The target is an ABM domain-containing protein from Pseudomonadota.

Target sequence: MVIEITNYYALPGSADAVLAQRRHASDIRVQLGLPPGRIFRKLEGDGPDVRWECTFESRAELERDLVARGQSEEFAQARKDMHRLLERFERHIQEAVGHLP

Starting nanobody, numbered sequentially along the chain: EVQLVESGGGLVQAGGSLRLFCAASGFNSEDYILAWLRQAPGKRREWVAYILFAGTTAYADSVRDRFTISRDNAKNTVSLQMNSLKPEDTAIYFCAAIHLLDDFGLDSDNDYGHWGQGTQVTVSS

All structures and binding outcomes here come from computation, and none has been measured.

The first candidate is T56->V in the binder's CDR2 loop, where threonine hydrogen-bonds to target E63 and rests against E63, R64 and V67. How should it rank against the starting design? Above it in predicted binding, so it becomes the running best. Valine gives up the hydrogen bonds and sits against target A60, E63 and R64, while binder F53 reaches target R59 and binder D103 gains a salt bridge to target R91. Despite its charges, this stretch of helix seems to reward nonpolar contact.

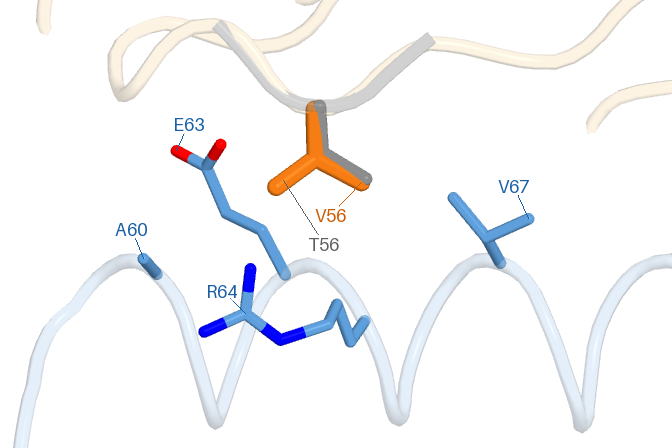
T56->V beside target A60, E63, R64 and V67, with the old side chain gray, the new one orange and target residues blue. The close-ups each come from a single predicted structure, whose polar contacts are dashed; the text follows the consensus of the predictions, so the two can differ.

Next come E30->R in CDR1 and L106->F in CDR3. The glutamate has a backbone hydrogen bond with target R59, and the leucine grazes target L66. Is the pair predicted to bind worse than the running best? No, about equally, and it is set aside. Phenylalanine meets L66 more fully, while arginine keeps the bond but brings a positive charge near R59. The effects may cancel, or both may be small.

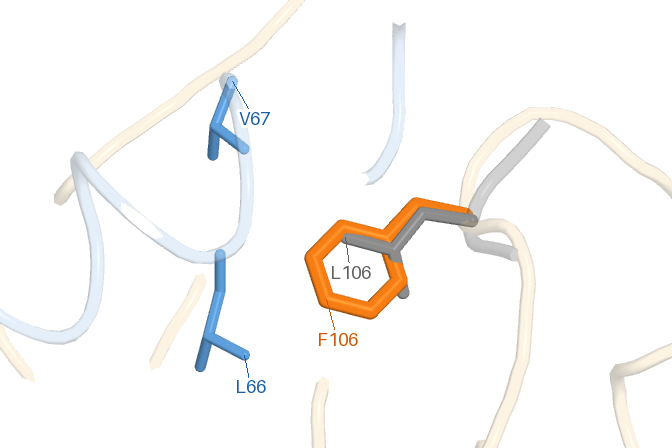
L106->F with target L66 and V67.

Binder L101, in CDR3, lies against the target's strand residues R91 and I93. Would a colleague be justified in expecting L101->F to weaken binding? No, predicted binding is comparable, and leucine stays. The ring only brushes R91 and leaves I93, a loss with no evident cost in this design.

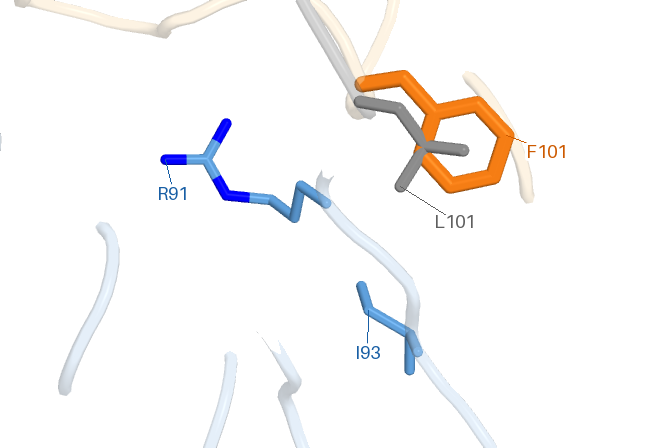
L101->F with target R91 and I93.

L101->I swaps the same leucine, on target R91 and I93, for its isomer. Would dropping this candidate mean missing a better binder? No, it is predicted to bind about the same. Isoleucine touches R91 and makes a backbone hydrogen bond with it, which perhaps makes up for losing I93.

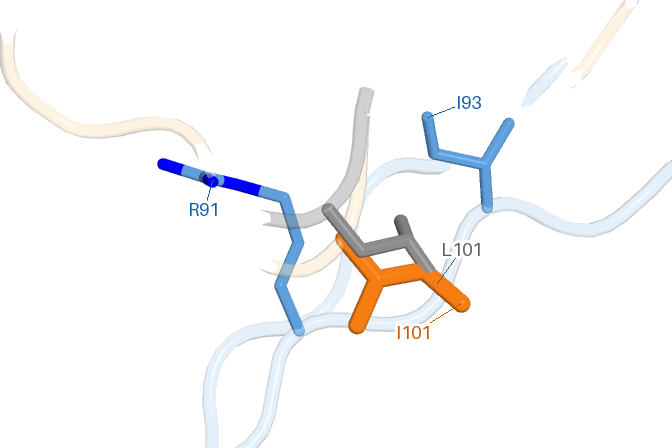
L101->I beside target R91 and I93.

L100->Q and L101->V change neighboring CDR3 leucines, both touching target I93 and the second also R91. What is the expected affinity change? A decrease, so neither is kept. Glutamine finds target L66 and a backbone hydrogen bond with R91, but valine scarcely reaches R91, and binder D103 loses its salt bridge there. Giving up both I93 contacts may be the trouble, though neither replacement can be blamed alone.

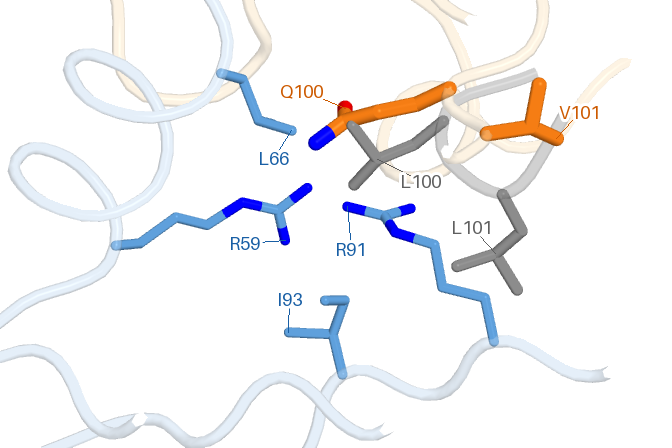
L100->Q and L101->V among target R59, L66, R91 and I93.

Y50->N removes a CDR2 ring that leans on target V67. Where should it rank against the running best? Level with it in predicted binding, and tyrosine stays. Asparagine makes no lasting contact, but binder A58 now meets V67 and may cover for the missing ring.

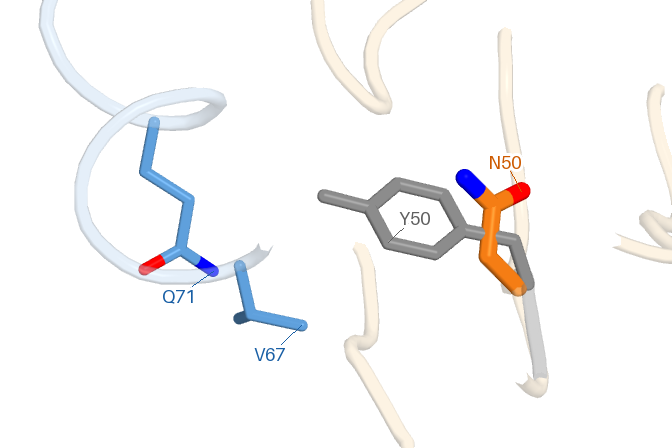
Y50->N with target V67 and Q71.

F104->W enlarges a CDR3 ring that only skims target R79. Does modelled binding suffer? No, it is equivalent, and the running best stands. Tryptophan has a backbone hydrogen bond with R79, while binder D103 loses its salt bridge to target R91, possibly an even trade.

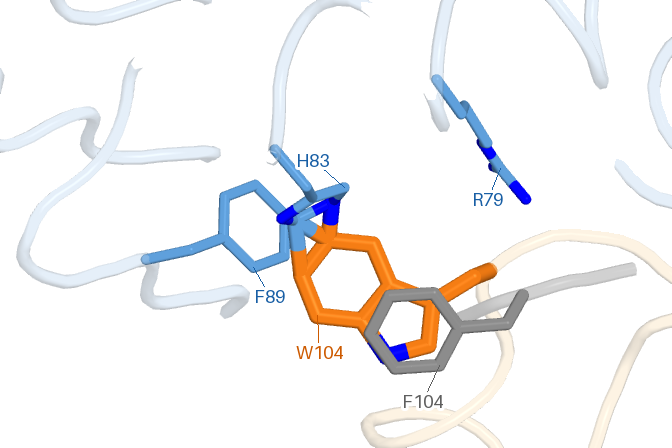
F104->W near target R79, H83 and F89.

Now E30->R comes alone, at the binder position with a backbone hydrogen bond to target R59. Is it true that this candidate binds more poorly? No, the prediction is comparable, and it is not adopted. The bond survives despite the neighboring positive charges, plausibly because a backbone bond depends little on the side chain.

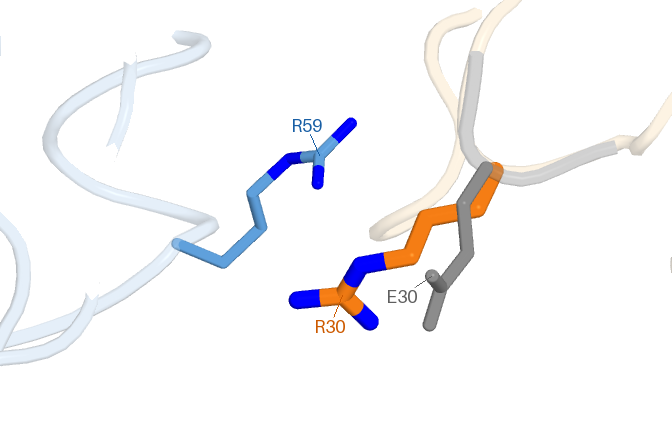
E30->R beside target R59.

E30->T puts a small, neutral residue in place of that glutamate bonded to target R59. Would skipping it pass over a stronger binder? No, expected binding is about the same. Threonine keeps the backbone bond too, suggesting that the negative charge adds little here.

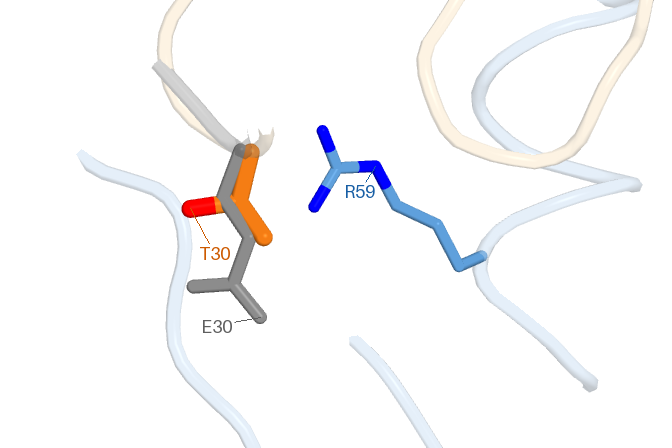
E30->T beside target R59.

One candidate combines F53->Y in CDR2 with G105->N and L106->F in CDR3. Binder F53 touches target R59 and has a backbone hydrogen bond with E63, while the glycine and leucine just graze target R79 and L66, respectively. How is affinity expected to change? It increases, and all three replacements enter the running best.

Tyrosine keeps the old contacts, and asparagine settles against target A76. The new phenylalanine lies on target V67 and G70, forming a backbone-to-backbone hydrogen bond with G70, and binder L100 gains target L66. A glycine leaves room on a helix for a ring, so a closer CDR3 fit is a reasonable explanation. Still, no replacement is isolated, and L106->F brought no gain when paired with E30->R.

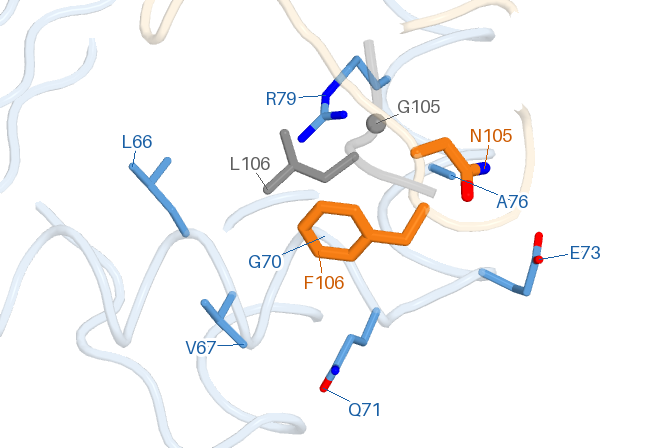
L106->F and G105->N with target L66, V67, G70, Q71, E73, A76 and R79.

E30->D shortens the CDR1 glutamate that shares a backbone bond with target R59. How does it rank against the running best? Below it in predicted binding, so it is discarded. The bond persists, and binder L100 loses target L66, but the local contacts do not explain the decline.

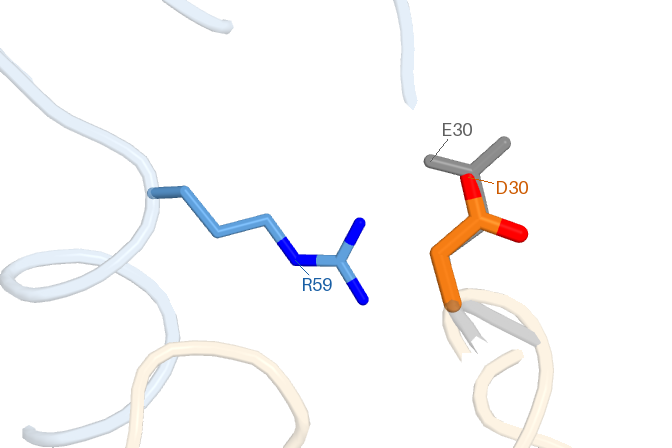
E30->D beside target R59.

L100->I reshapes the binder leucine that now touches target L66 and I93. Is this candidate predicted to be the weaker binder? No, it is better, and becomes the running best. Isoleucine keeps I93 but loses L66, so the contacts offer no clear reason. Branching closer to the backbone may suit the loop's shape.

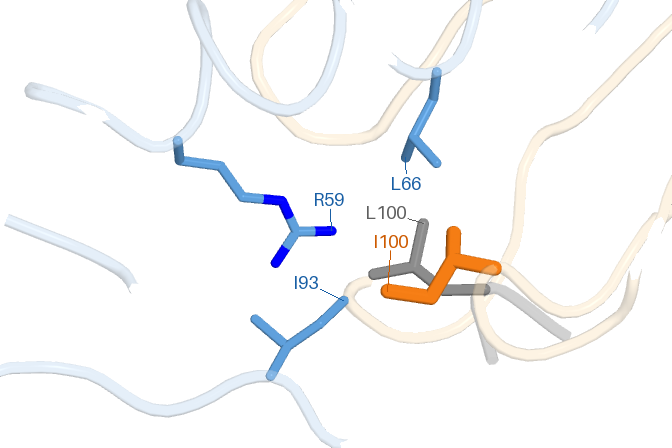
L100->I with target R59, L66 and I93.

L101->F returns on this updated binder, where the leucine touches target R91 and I93 and has a backbone hydrogen bond with R91. Suppose a colleague expects poorer binding: does the prediction agree? Yes, and leucine stays. The ring keeps those contacts and adds target H92, but binder Y53 comes off target R59 and binder I100 off I93. Fitting it in seems to disturb other contacts, so a replacement tolerated earlier now has a cost.

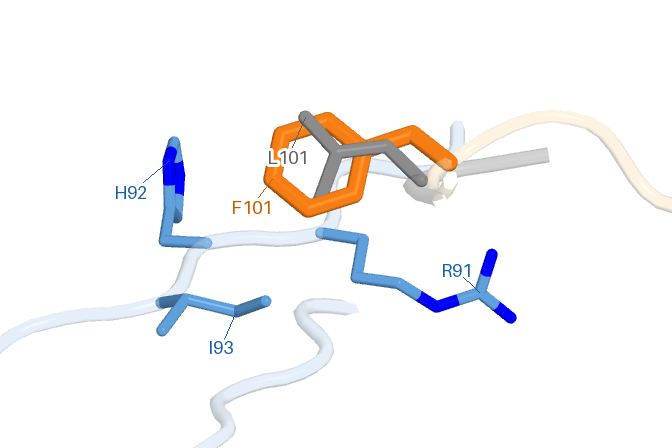
L101->F with target R91, H92 and I93.

I100->K puts a charged side chain where the binder's isoleucine meets target I93. Would leaving it out mean losing a better binder? No, predicted binding falls sharply. Lysine still reaches I93, but its charge sits near target R59. Repulsion and the cost of a charge in a nonpolar spot probably outweigh a new salt bridge between binder E30 and R59.

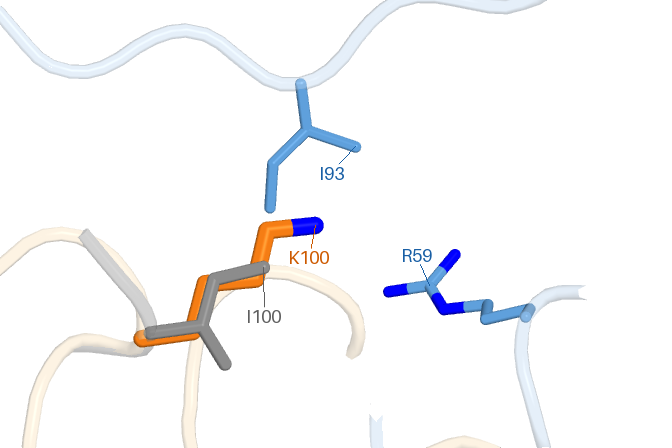
I100->K with target R59 and I93.

Y50->L, Y53->R and L101->Y arrive together. Binder Y50 touches target V67 and hydrogen-bonds to Q71; binder Y53 touches target R59 and has a backbone bond with E63; binder L101 holds target R91 and I93. What should happen to affinity? A large decrease is predicted, and none is kept. Leucine hardly reaches V67, arginine sets its charge beside R59, and tyrosine loses the backbone bond with R91. Any of these could contribute, and new contacts from binder A58 to V67 and binder D103 to target F89 evidently do not compensate.

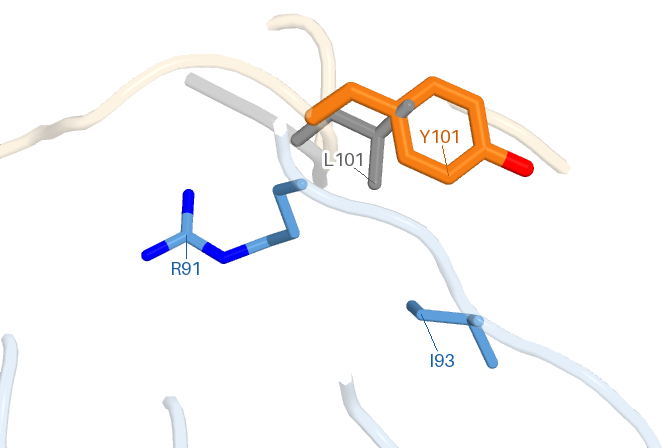
L101->Y with target R91 and I93.

L101->W puts the largest ring in place of the binder leucine on target R91 and I93. Where does it stand against the running best? Far below in predicted binding. Tryptophan still touches R91 but loses the backbone bond and I93. Binder I100 also leaves I93, binder D103 loses its R91 salt bridge, and binder N105 leaves target A76, suggesting that the bulk unsettles much of CDR3.

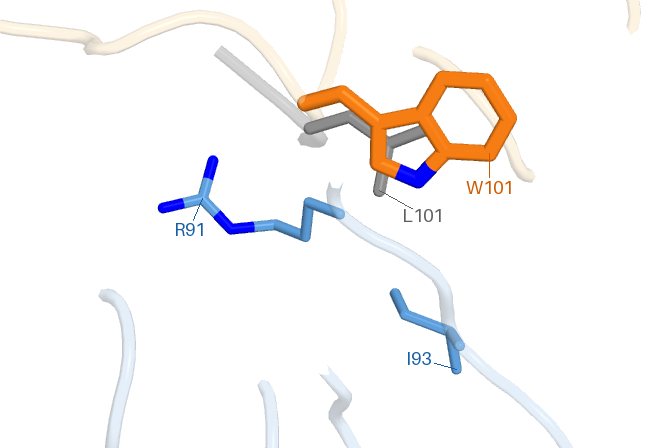
L101->W with target R91 and I93.

L101->I is tried again, replacing the leucine that spans target R91 and I93. Is it predicted to bind worse than the running best? Yes, and it is dropped. Isoleucine keeps R91 and the backbone bond but misses I93. The same loss was tolerated earlier, so the remodelled loop may depend more on leucine's exact shape.

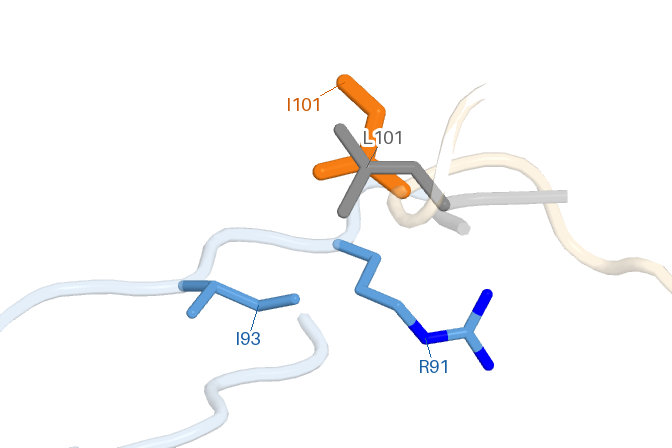
L101->I with target R91 and I93.

E30->R is now paired with S108->D in CDR3. The glutamate has its backbone bond with target R59, and the serine has no stable target contact. Is a colleague's guess of weaker binding borne out? No, binding is predicted to be stronger, and both replacements are carried forward. Arginine keeps the bond, and aspartate just reaches target K80, hinting at a loose attraction between opposite charges. E30->R alone was neutral, but on an earlier design, so the aspartate cannot take sole credit.

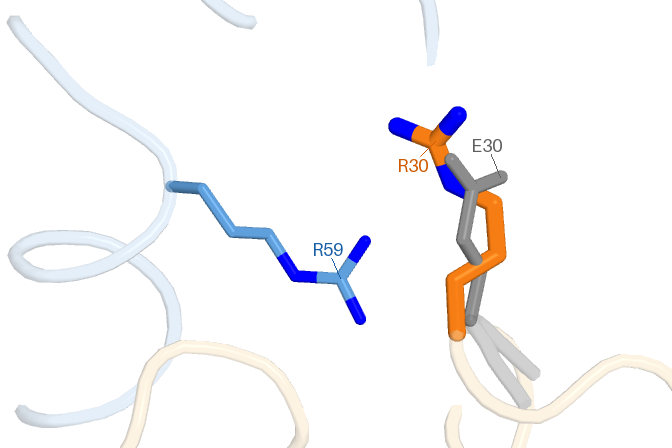
E30->R with target R59.

D102->Q removes the charge from a CDR3 residue in light contact with target R91. Would omitting it cost us a better binder? No, computed binding is about the same, and aspartate stays. Glutamine touches R91 just as lightly, so this side chain probably contributes little.

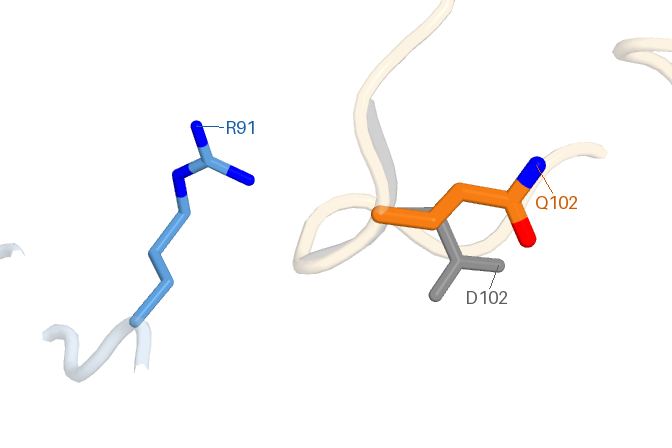
D102->Q beside target R91.

The overall best design carries E30->R, F53->Y, T56->V, L100->I, G105->N, L106->F and S108->D. It is predicted to bind far better than the starting nanobody, and its interface is modelled with confidence.

Final sequence: EVQLVESGGGLVQAGGSLRLFCAASGFNSRDYILAWLRQAPGKRREWVAYILYAGVTAYADSVRDRFTISRDNAKNTVSLQMNSLKPEDTAIYFCAAIHILDDFNFDDDNDYGHWGQGTQVTVSS

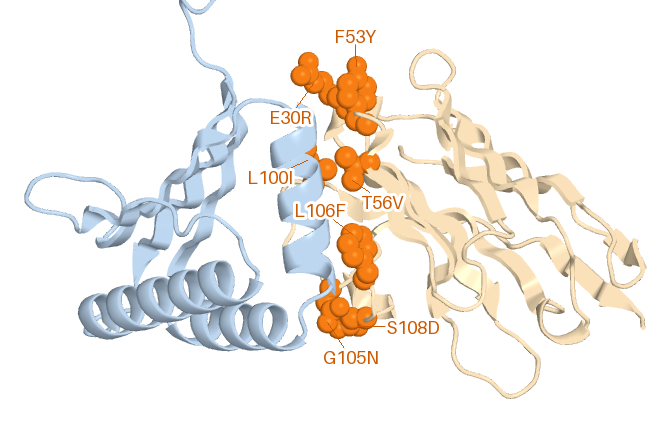
The final complex, with the target pale blue, the binder pale orange and side chains that differ from the start as orange spheres.

Along the target's helices, the predictions favor nonpolar and aromatic side chains supported by backbone hydrogen bonds. In CDR2, that means a small hydrophobic V56 against target A60, E63 and R64, with binder L52 on target L66 and V67, and binder Y53 and A54 bonded to E63. Binder Y50 looked dispensable when changed alone. In CDR3, the favored arrangement puts the F104 and F106 rings around target G70 and binder N105 by target E73 and A76, although the gain involving positions 105 and 106 came as a package with Y53.

At the target's strand, the predictions favor medium-sized aliphatic residues: isoleucine at binder position 100 and leucine at 101, covering target I93 and R91. Acidic residues appear to suit the basic patch nearby, with binder D103 bridging target R79 and R91 and, more tentatively, binder D108 near target K80.

The predictions argue against lysine at binder position 100, aspartate at 30, and rings or even isoleucine at 101 once the surrounding loop has been reshaped. Positive charge near target R59 calls for care: it is tolerated at binder position 30, but accompanies large predicted losses at 100 and, in a combined replacement, at 53.